# Refining an antibody against a DUF86 domain-containing protein

The target was a DUF86 domain-containing protein from Cytophagales, and the sequence used may represent a single domain of it. The binder was an antibody Fv, made of heavy and light variable domains. Every structure and effect on binding described here is a prediction, presumably a reasonable one, and none was measured.

Target sequence: MTAYTQQLEEFIQDVLITIHANIRDLEEKKSFADPEEHDYIDGRLFSYIEMMAVLRASARDAGIDPAAIGL

Starting antibody: VH: QVQLVQSGAEVKKPGASVKVSCKASGYNFAIFAYNWVRQATGQGLEWMGGMDLAEGETGYAQKFQGRVTMTTNTAISTAYMELSSLRSEDTAVYYCVRLMIYYLDGLWRAFLHPWGQGTLVTVSS VL: QSVLTQPPSASGTPGQRVTISCSGSSSNIGRSSVSWYQQLPGTAPKLLIYSNKLRLSGVPDRFSGSKSGTSASLAIGGLQSEDEADYYCAAPDDSNPLETVFGGGTRLTVL

Co-folded model of the target and the binder:
Amino acid sequence: MTAYTQQLEEFIQDVLITIHANIRDLEEKKSFADPEEHDYIDGRLFSYIEMMAVLRASARDAGIDPAAIGL
Amino acid sequence: QVQLVQSGAEVKKPGASVKVSCKASGYNFAIFAYNWVRQATGQGLEWMGGMDLAEGETGYAQKFQGRVTMTTNTAISTAYMELSSLRSEDTAVYYCVRLMIYYLDGLWRAFLHPWGQGTLVTVSS
Amino acid sequence: QSVLTQPPSASGTPGQRVTISCSGSSSNIGRSSVSWYQQLPGTAPKLLIYSNKLRLSGVPDRFSGSKSGTSASLAIGGLQSEDEADYYCAAPDDSNPLETVFGGGTRLTVL
């Protein structure tokens, strides 16, 4: 495994950790948010779900099993 | 505005086929998953099949295997469901709906939003 | 026959609290989220609750959802006449995430 390949794997894992943390934070915040904030939180959460779908499609196109990397 | 708009009501004879269209607007159609769900008068919701356009996967309920085909035309953001060899018991309202899926903290999260308005298919002799 | 079990009917008077149960298994509710749908007469179902307890924007806070083990519950407080509808629970199938498993539906009557 090359140093470049290892750097890419670490980069992807860092990105996914951040995305998952943001989704978790949005779900938690919605449990306590005022109703007037619900449109904003839903908009953000749905955008992250769309991003996860893009990442899954890209992984499969690259011959990577999405489940193997937490997609 | 995110929405799914379906083709109009159809009246068919037994043995015929029907093809229902479902046009998406307000979002990127090709990266999501979709369900087709039907409901006979006075009955519950019945899953017919699903499509994951991002992964290129399609699956049908066993009950409809061999009679249903689900396709898309991504250039016009439209999904199709075709049901063949129609019988009177296929009389129902047919819905297309976007399936939102994500994984978090060891659990799959999934929900159906938005729903199409429904397409009544009546099969009568 | 539905995989998720709901009572076929429920009723209450205006102002009361009504609870609708949804019983599943480890292959659906036990390993995944529950969503709830309201279907008014002659209309398509509409999402009320997603991810067990999150209300969709525009849904009144008198609607609440919960999940415990392989069961889920929808509660409607401060019951109003416009709440008269059919209610469905749903969850994804553990082995096929494209498959949605539905409850049989509960007809809520406001007396």

Antibody residues carry H: for the heavy chain or L: for the light chain, while target residues have no prefix. Numbering is sequential along each chain rather than by an antibody scheme.

The site was a largely helical surface running from H20 to R60. It offered nonpolar side chains, including I23, L45, F46 and I49, among charged ones such as R24, E27, K30, D42, E50 and R56. Each round altered the running best, initially the starting antibody, and was compared with it.

## Round 1: L:Y50F

The binder bearing L:Y50F was predicted to perform like the running best. The framework residue L:Y50 had hydrogen-bonded to K30 and D42 while resting against L45 and F46. Phenylalanine, lacking the hydroxyl, gave up that bonding and the F46 contact, and lay against K30 and L45. The hydroxyl therefore seemed dispensable, perhaps because exposed polar groups can bond to water instead. Tyrosine was retained.

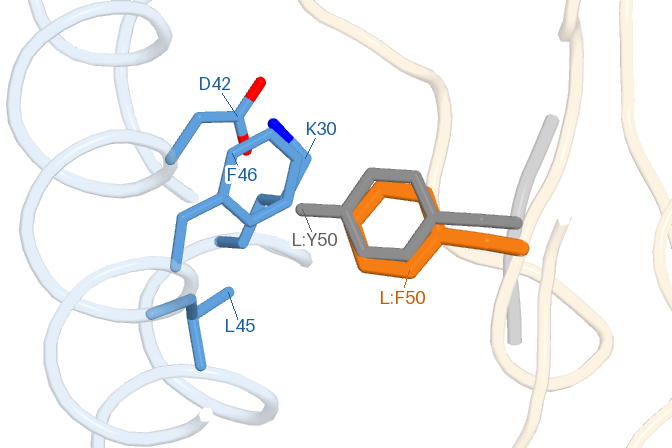
L:Y50F beside K30, D42, L45 and F46, with the old side chain gray, the new one orange and target residues blue. In every panel, a dashed line is a polar contact in that particular model; some don't hold up in repeat predictions, and the text doesn't count them.

## Round 2: H:I101L

The complex formed by the target and the binder bearing H:I101L was predicted to be about as tight as with the running best. Either isomer at this CDR-H3 position only grazed I49, so reshaping the side chain probably mattered little. Nearby, H:Y102 lost contact with I23 and H:L104 with R24, without evident cost. The change was not kept.

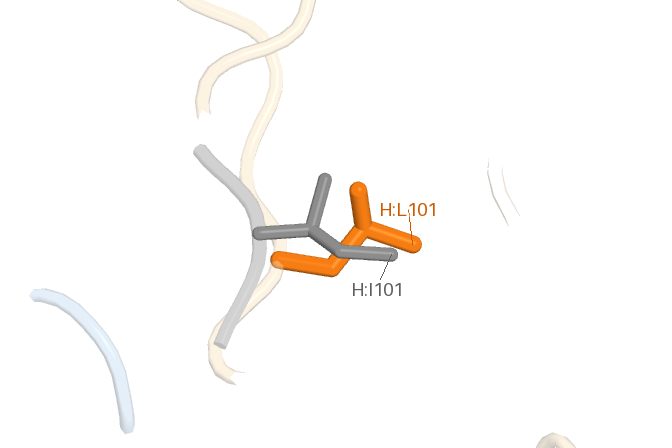
H:I101L, with no target residue close enough to be drawn.

## Round 3: H:A54I, H:L104D and L:R55H

Following H:A54I, H:L104D and L:R55H, the complex was predicted to be less stable. The variant could not be placed reliably on the target, leaving only the old contacts as clues. H:A54 in CDR-H2 had brushed A53 and A57, H:L104 in CDR-H3 had lain against H20, I23 and R24, and L:R55 in CDR-L2 had made a backbone hydrogen bond with K30.

Aspartate would replace leucine's nonpolar surface with a charge, and isoleucine might crowd the target's alanines. No single change could be blamed, and all were discarded.

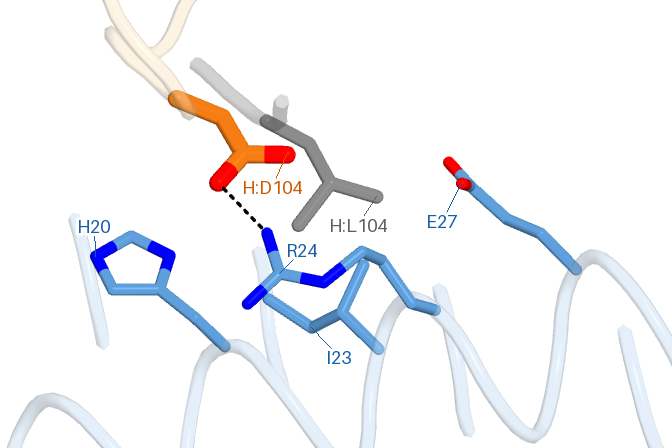
H:L104D beside H20, I23, R24 and E27.

## Round 4: H:D105W, L:K53S and L:S57N

Next to the running best, the variant with H:D105W, L:K53S and L:S57N was predicted to bind worse. Its position on the target was uncertain. Previously, H:D105 in CDR-H3 had formed a salt bridge with R24. In CDR-L2, L:K53 had made no lasting contact, whereas L:S57 had nestled against H38 and D39, hydrogen-bonding to D39 and, through a backbone interaction, to D42.

Tryptophan's bulk or asparagine's longer reach might have disturbed these arrangements, but the effects could not be separated. None was carried forward.

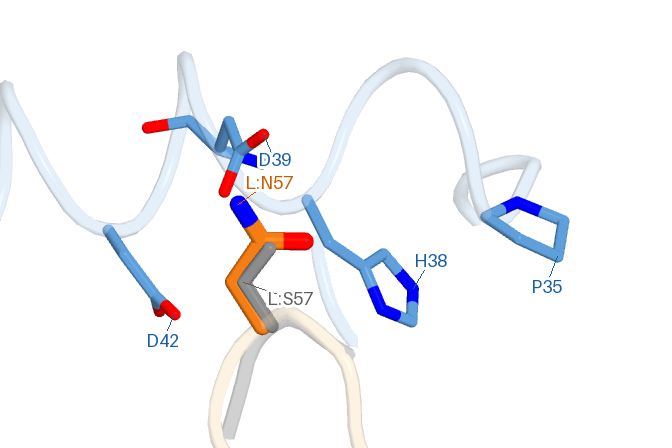
L:S57N near P35, H38, D39 and D42, with the variant laid onto the earlier design's pose.

## Round 5: H:A54W

Incorporating H:A54W was predicted to reduce affinity. Alanine had lightly touched A53 and A57, and with tryptophan no dependable binding arrangement emerged. Because this change came alone, it suggested that there was too little room against the helix for a large side chain. The isoleucine variant of round 3 fitted that reading without proving it. Alanine stayed.

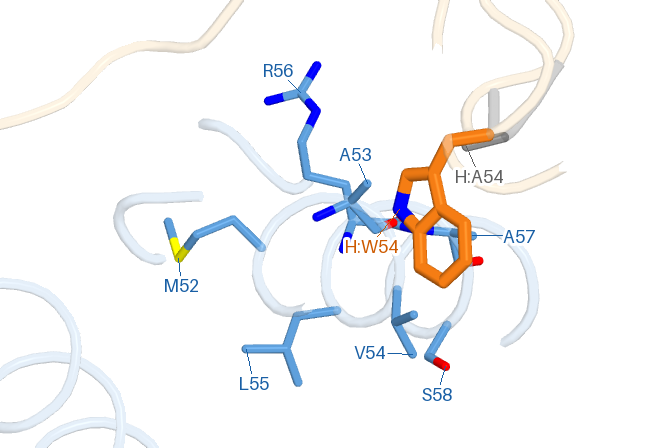
H:A54W near A53, V54, R56 and A57, with the variant laid onto the earlier design's pose.

## Round 6: H:D105P

The binder bearing H:D105P was predicted to perform much like the running best. Proline gave up the salt bridge with R24 and settled against H20, while H:L104 also lost its R24 contact. The new packing, or a stiffer loop, may have compensated. Loss of the salt bridge alone was thus an unlikely explanation for round 4. Aspartate was retained.

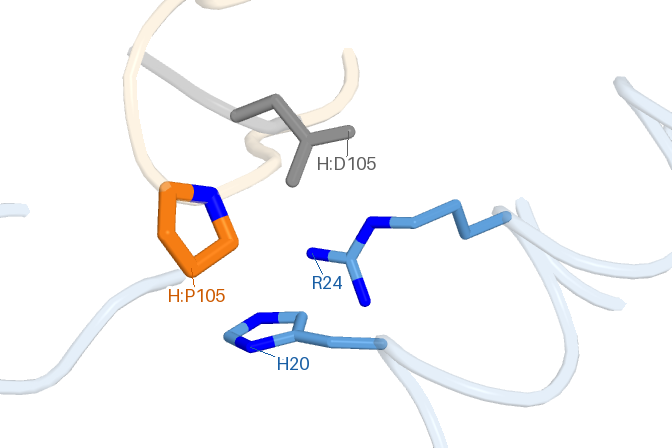
H:D105P beside H20 and R24.

## Round 7: H:Y34H

The complex with the binder bearing H:Y34H was predicted to be tighter than with the running best. Neither residue at this CDR-H1 position touched the target consistently, so the contacts did not explain the gain. An indirect effect on neighboring loops was possible. This variant became the running best.

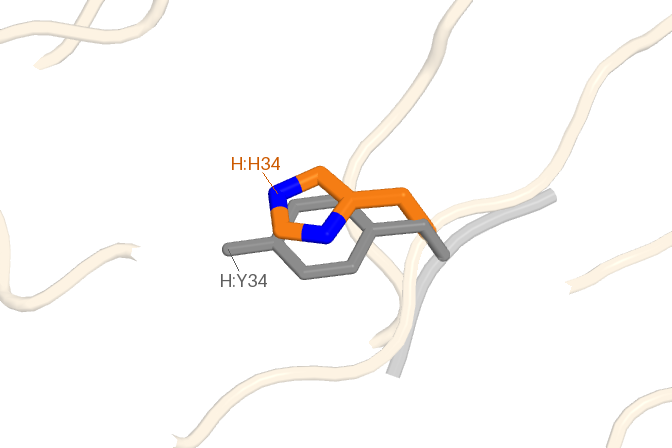
H:Y34H, with no target residue close enough to be drawn.

## Round 8: L:Y50W and L:S51E

Following L:Y50W and L:S51E, the complex was predicted to be far less stable. The variant had no well-defined placement. L:Y50 had sat among K30, D42, L45 and F46, in a space that had accepted phenylalanine but might not accommodate tryptophan's larger ring system. L:S51 in CDR-L2 had just reached E27, so glutamate there risked repulsion between negative charges. Either change could have been responsible, and both were dropped.

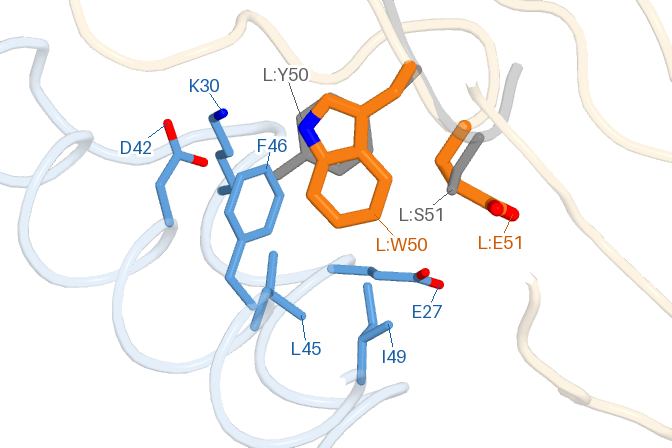
L:Y50W and L:S51E among E27, K30, D42, L45, F46 and I49.

## Round 9: H:I31V and L:R55Q

Next to the running best, the variant with H:I31V and L:R55Q was predicted to bind better. In CDR-H1, H:I31 had leaned on E50, whereas the smaller valine met A53 and V54, a more natural match for a nonpolar side chain. L:Q55 preserved the backbone hydrogen bond with K30 and added contact with H38. It also removed a positive charge near K30.

Both changes were plausible contributors, although their shares were unknown. They entered the running best together.

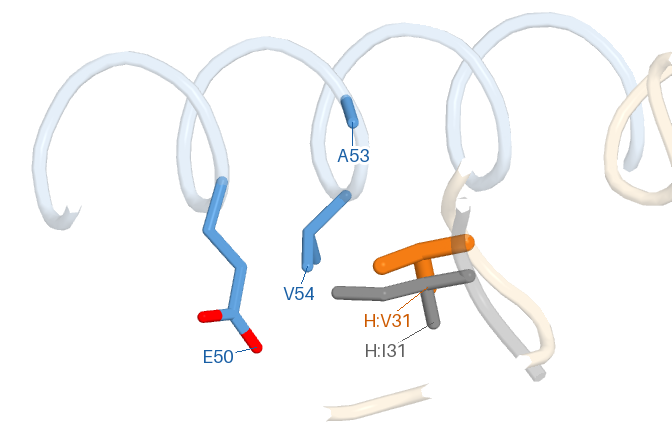
H:I31V beside E50, A53 and V54.

## Round 10: H:F32Y, H:Y102A and L:S51V

Incorporating H:F32Y, H:Y102A and L:S51V was predicted to reduce affinity greatly. The antibody adopted a different pose. H:Y102 in CDR-H3 had spanned I23, E27 and I49 and hydrogen-bonded to E27, but the alanine lay against F46 and I49. H:Y32 in CDR-H1 kept phenylalanine's contact with E50 and added a hydrogen bond to it. L:V51 skimmed D39, D42 and F46, where serine had skimmed E27.

Removing a tyrosine that served both nonpolar and polar partners was a likely cause, though it was not tested alone. The set was discarded.

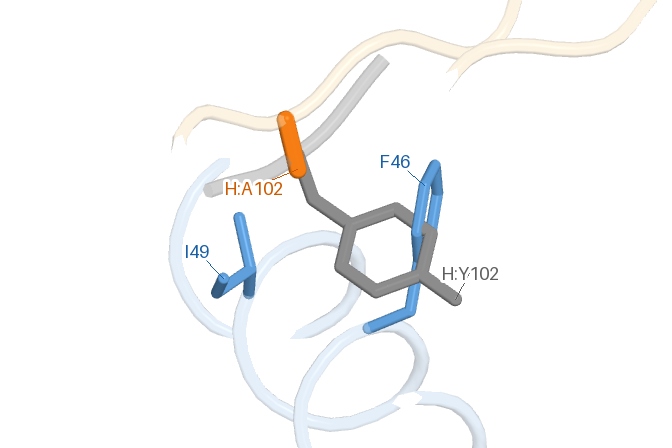
H:Y102A beside F46 and I49, with the old binder laid onto the new pose.

## Round 11: L:Q55R, L:P92A and L:E99R

The binder bearing L:Q55R, L:P92A and L:E99R was predicted to underperform the running best. Restoring arginine kept the backbone hydrogen bond with K30 but lost the H38 contact. The two CDR-L3 positions had no persistent target contact before or after. The result agreed with a preference for glutamine at L:55, although indirect effects from CDR-L3 could not be excluded. The running best stood.

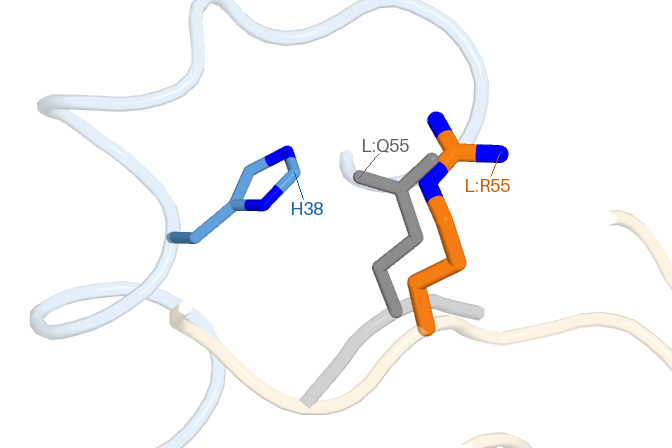
L:Q55R beside H38.

## Round 12: H:I101K and L:K53N

The complex with the binder bearing H:I101K and L:K53N was predicted to be tighter than with the running best. H:K101 grazed I49, as isoleucine had, and also reached toward R56. L:K53 had by now come marginally into contact with S31, and asparagine did the same.

These slight contacts explained little. The clearer difference lay in CDR-H1, where H:N28 gained packing and a backbone hydrogen bond with E50, possibly through a small adjustment of the loops. Both changes were carried forward.

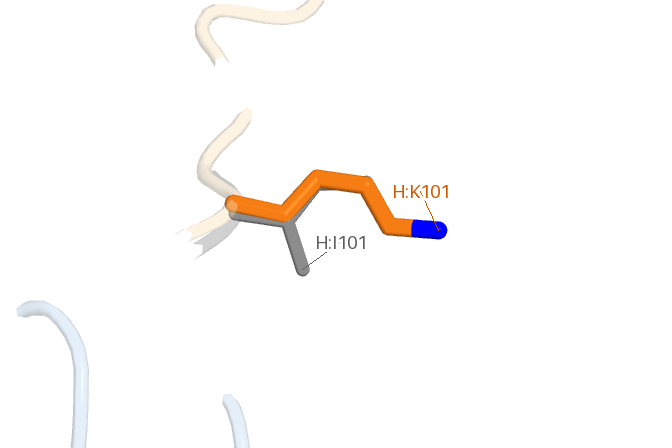
H:I101K, with no target residue close enough to be drawn.

## Round 13: H:E55L and L:P97L

Following H:E55L and L:P97L, the complex was predicted to be about equally stable. H:E55 in CDR-H2 had formed salt bridges with R56 and R60. Leucine instead lay along R56, A57 and R60, while H:E57 took up a salt bridge with R60. Position L:97 in CDR-L3 remained without steady contact.

Elsewhere, H:Y103 gained contact with G70, H:N28 lost its interactions with E50, and H:Y102 lost its packing against E27. Gains and losses apparently balanced, and neither change was kept.

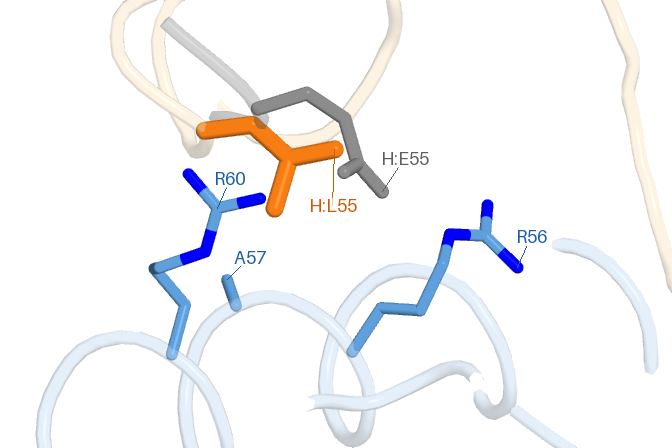
H:E55L beside R56, A57 and R60.

## Round 14: H:L107I, H:H113Y and L:E99Y

Next to the running best, the variant with H:L107I, H:H113Y and L:E99Y was predicted to bind better. Only H:113 in CDR-H3 consistently touched the target, meeting F46 both before and after. Tyrosine's larger, less polar ring may have suited F46 better, but H:I107 in the same loop or L:Y99 in CDR-L3 could have helped indirectly.

The gain came even though H:K101 sat close to the like-charged R56, H:N28 lost its packing against E50, and H:L104 lost contact with I23. All three changes joined the running best.

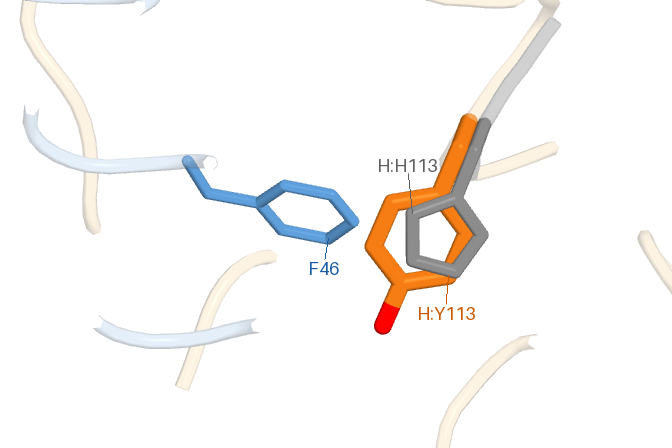
H:H113Y beside F46.

## Round 15: L:L54V

Incorporating L:L54V was predicted to reduce affinity. Leucine at this CDR-L2 position had reached both E27 and K30, but the shorter valine met only K30. L:Y50 also lost its hydrogen bond to K30, while L:S57 gained packing against D42. Since round 1 had tolerated losing that bond, the shortened reach toward E27 seemed the likelier cause. Leucine stayed.

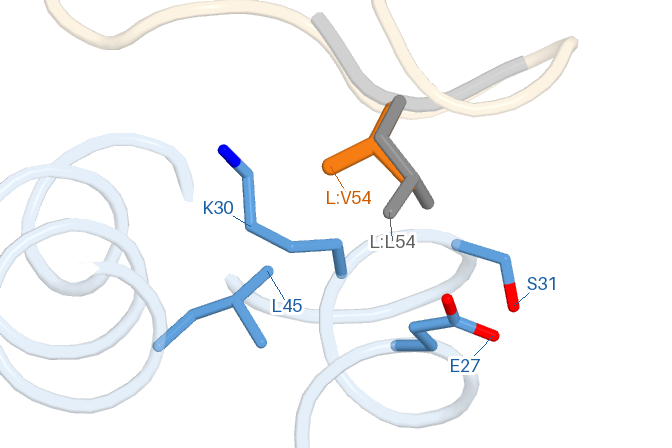
L:L54V beside E27, K30, S31 and L45.

## Round 16: H:F111Y and L:L56N

The binder bearing H:F111Y and L:L56N was predicted to fall far below the running best. H:F111 in CDR-H3 had covered F46 and I49, whereas tyrosine held only F46. L:L56 in CDR-L2 had pressed against F46, but asparagine merely brushed H38, D42 and F46. Contacts were also lost between L:Y50 and F46, L:S57 and H38, and H:N28 and E50.

Both changes brought polar groups to a nonpolar patch, where shedding their bound water would probably be costly. Their separate effects were unknown, and neither was kept.

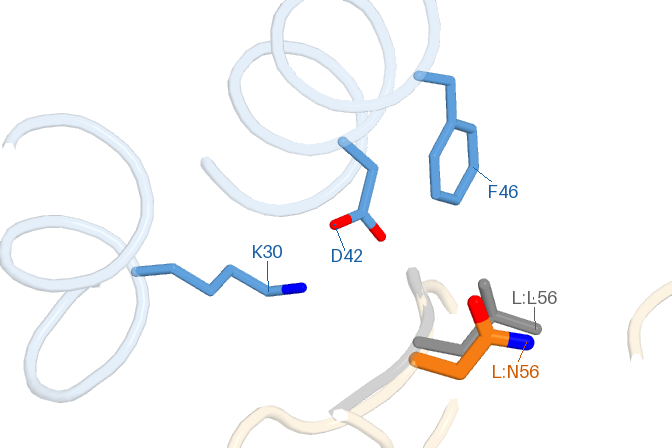
L:L56N beside K30, D42 and F46.

## The resulting design

The best design overall came from round 14. It carried H:I31V, H:Y34H, H:I101K, H:L107I, H:H113Y, L:K53N, L:R55Q and L:E99Y. It was predicted to bind far better than the starting antibody, with a confidently modelled interface.

Final antibody: VH: QVQLVQSGAEVKKPGASVKVSCKASGYNFAVFAHNWVRQATGQGLEWMGGMDLAEGETGYAQKFQGRVTMTTNTAISTAYMELSSLRSEDTAVYYCVRLMKYYLDGIWRAFLYPWGQGTLVTVSS VL: QSVLTQPPSASGTPGQRVTISCSGSSSNIGRSSVSWYQQLPGTAPKLLIYSNNLQLSGVPDRFSGSKSGTSASLAIGGLQSEDEADYYCAAPDDSNPLYTVFGGGTRLTVL

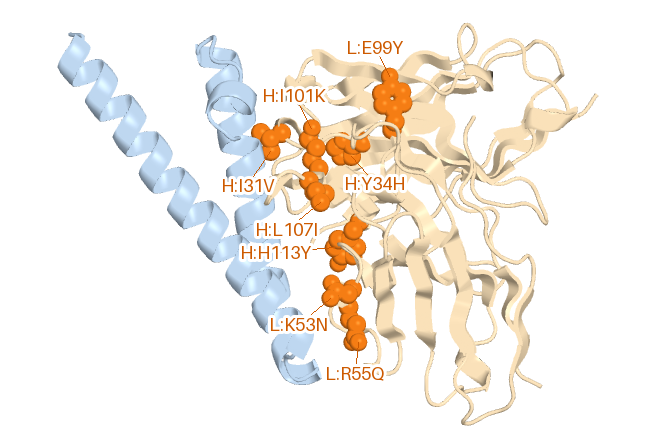
The whole final complex, with the target pale blue, the binder pale orange and side chains that differ from the start as orange spheres.

## What the predictions favored at this site

The predictions favored nonpolar and aromatic cover over F46 and I49, supplied by H:M100, H:F111, H:Y113, L:Y50 and L:L56. Beside this patch, H:Y102 linked I23 and I49 to a hydrogen bond with E27, and L:54 did better with leucine's reach than with valine. The best design also placed a small nonpolar H:V31 against A53 and V54, a neutral L:Q55 by K30 and H38, and a compact hydrogen-bonding L:S57 by D39 and D42. Histidine was favored at H:34, for reasons the contacts did not reveal.

Some polar interactions appeared exchangeable. Variants lacking the L:Y50 hydroxyl or the salt bridges of H:D105 or H:E55 held their ground while forming other contacts. The salt bridge between H:R109 and E27 was never tested by substitution.

The predictions argued most directly against a bulky residue at H:54 and a shorter one at L:54. With less certainty, because the changes came in groups, they disfavored added polarity around F46, truncation of H:Y102, tryptophan at L:50, and acidic residues at L:51 or H:104.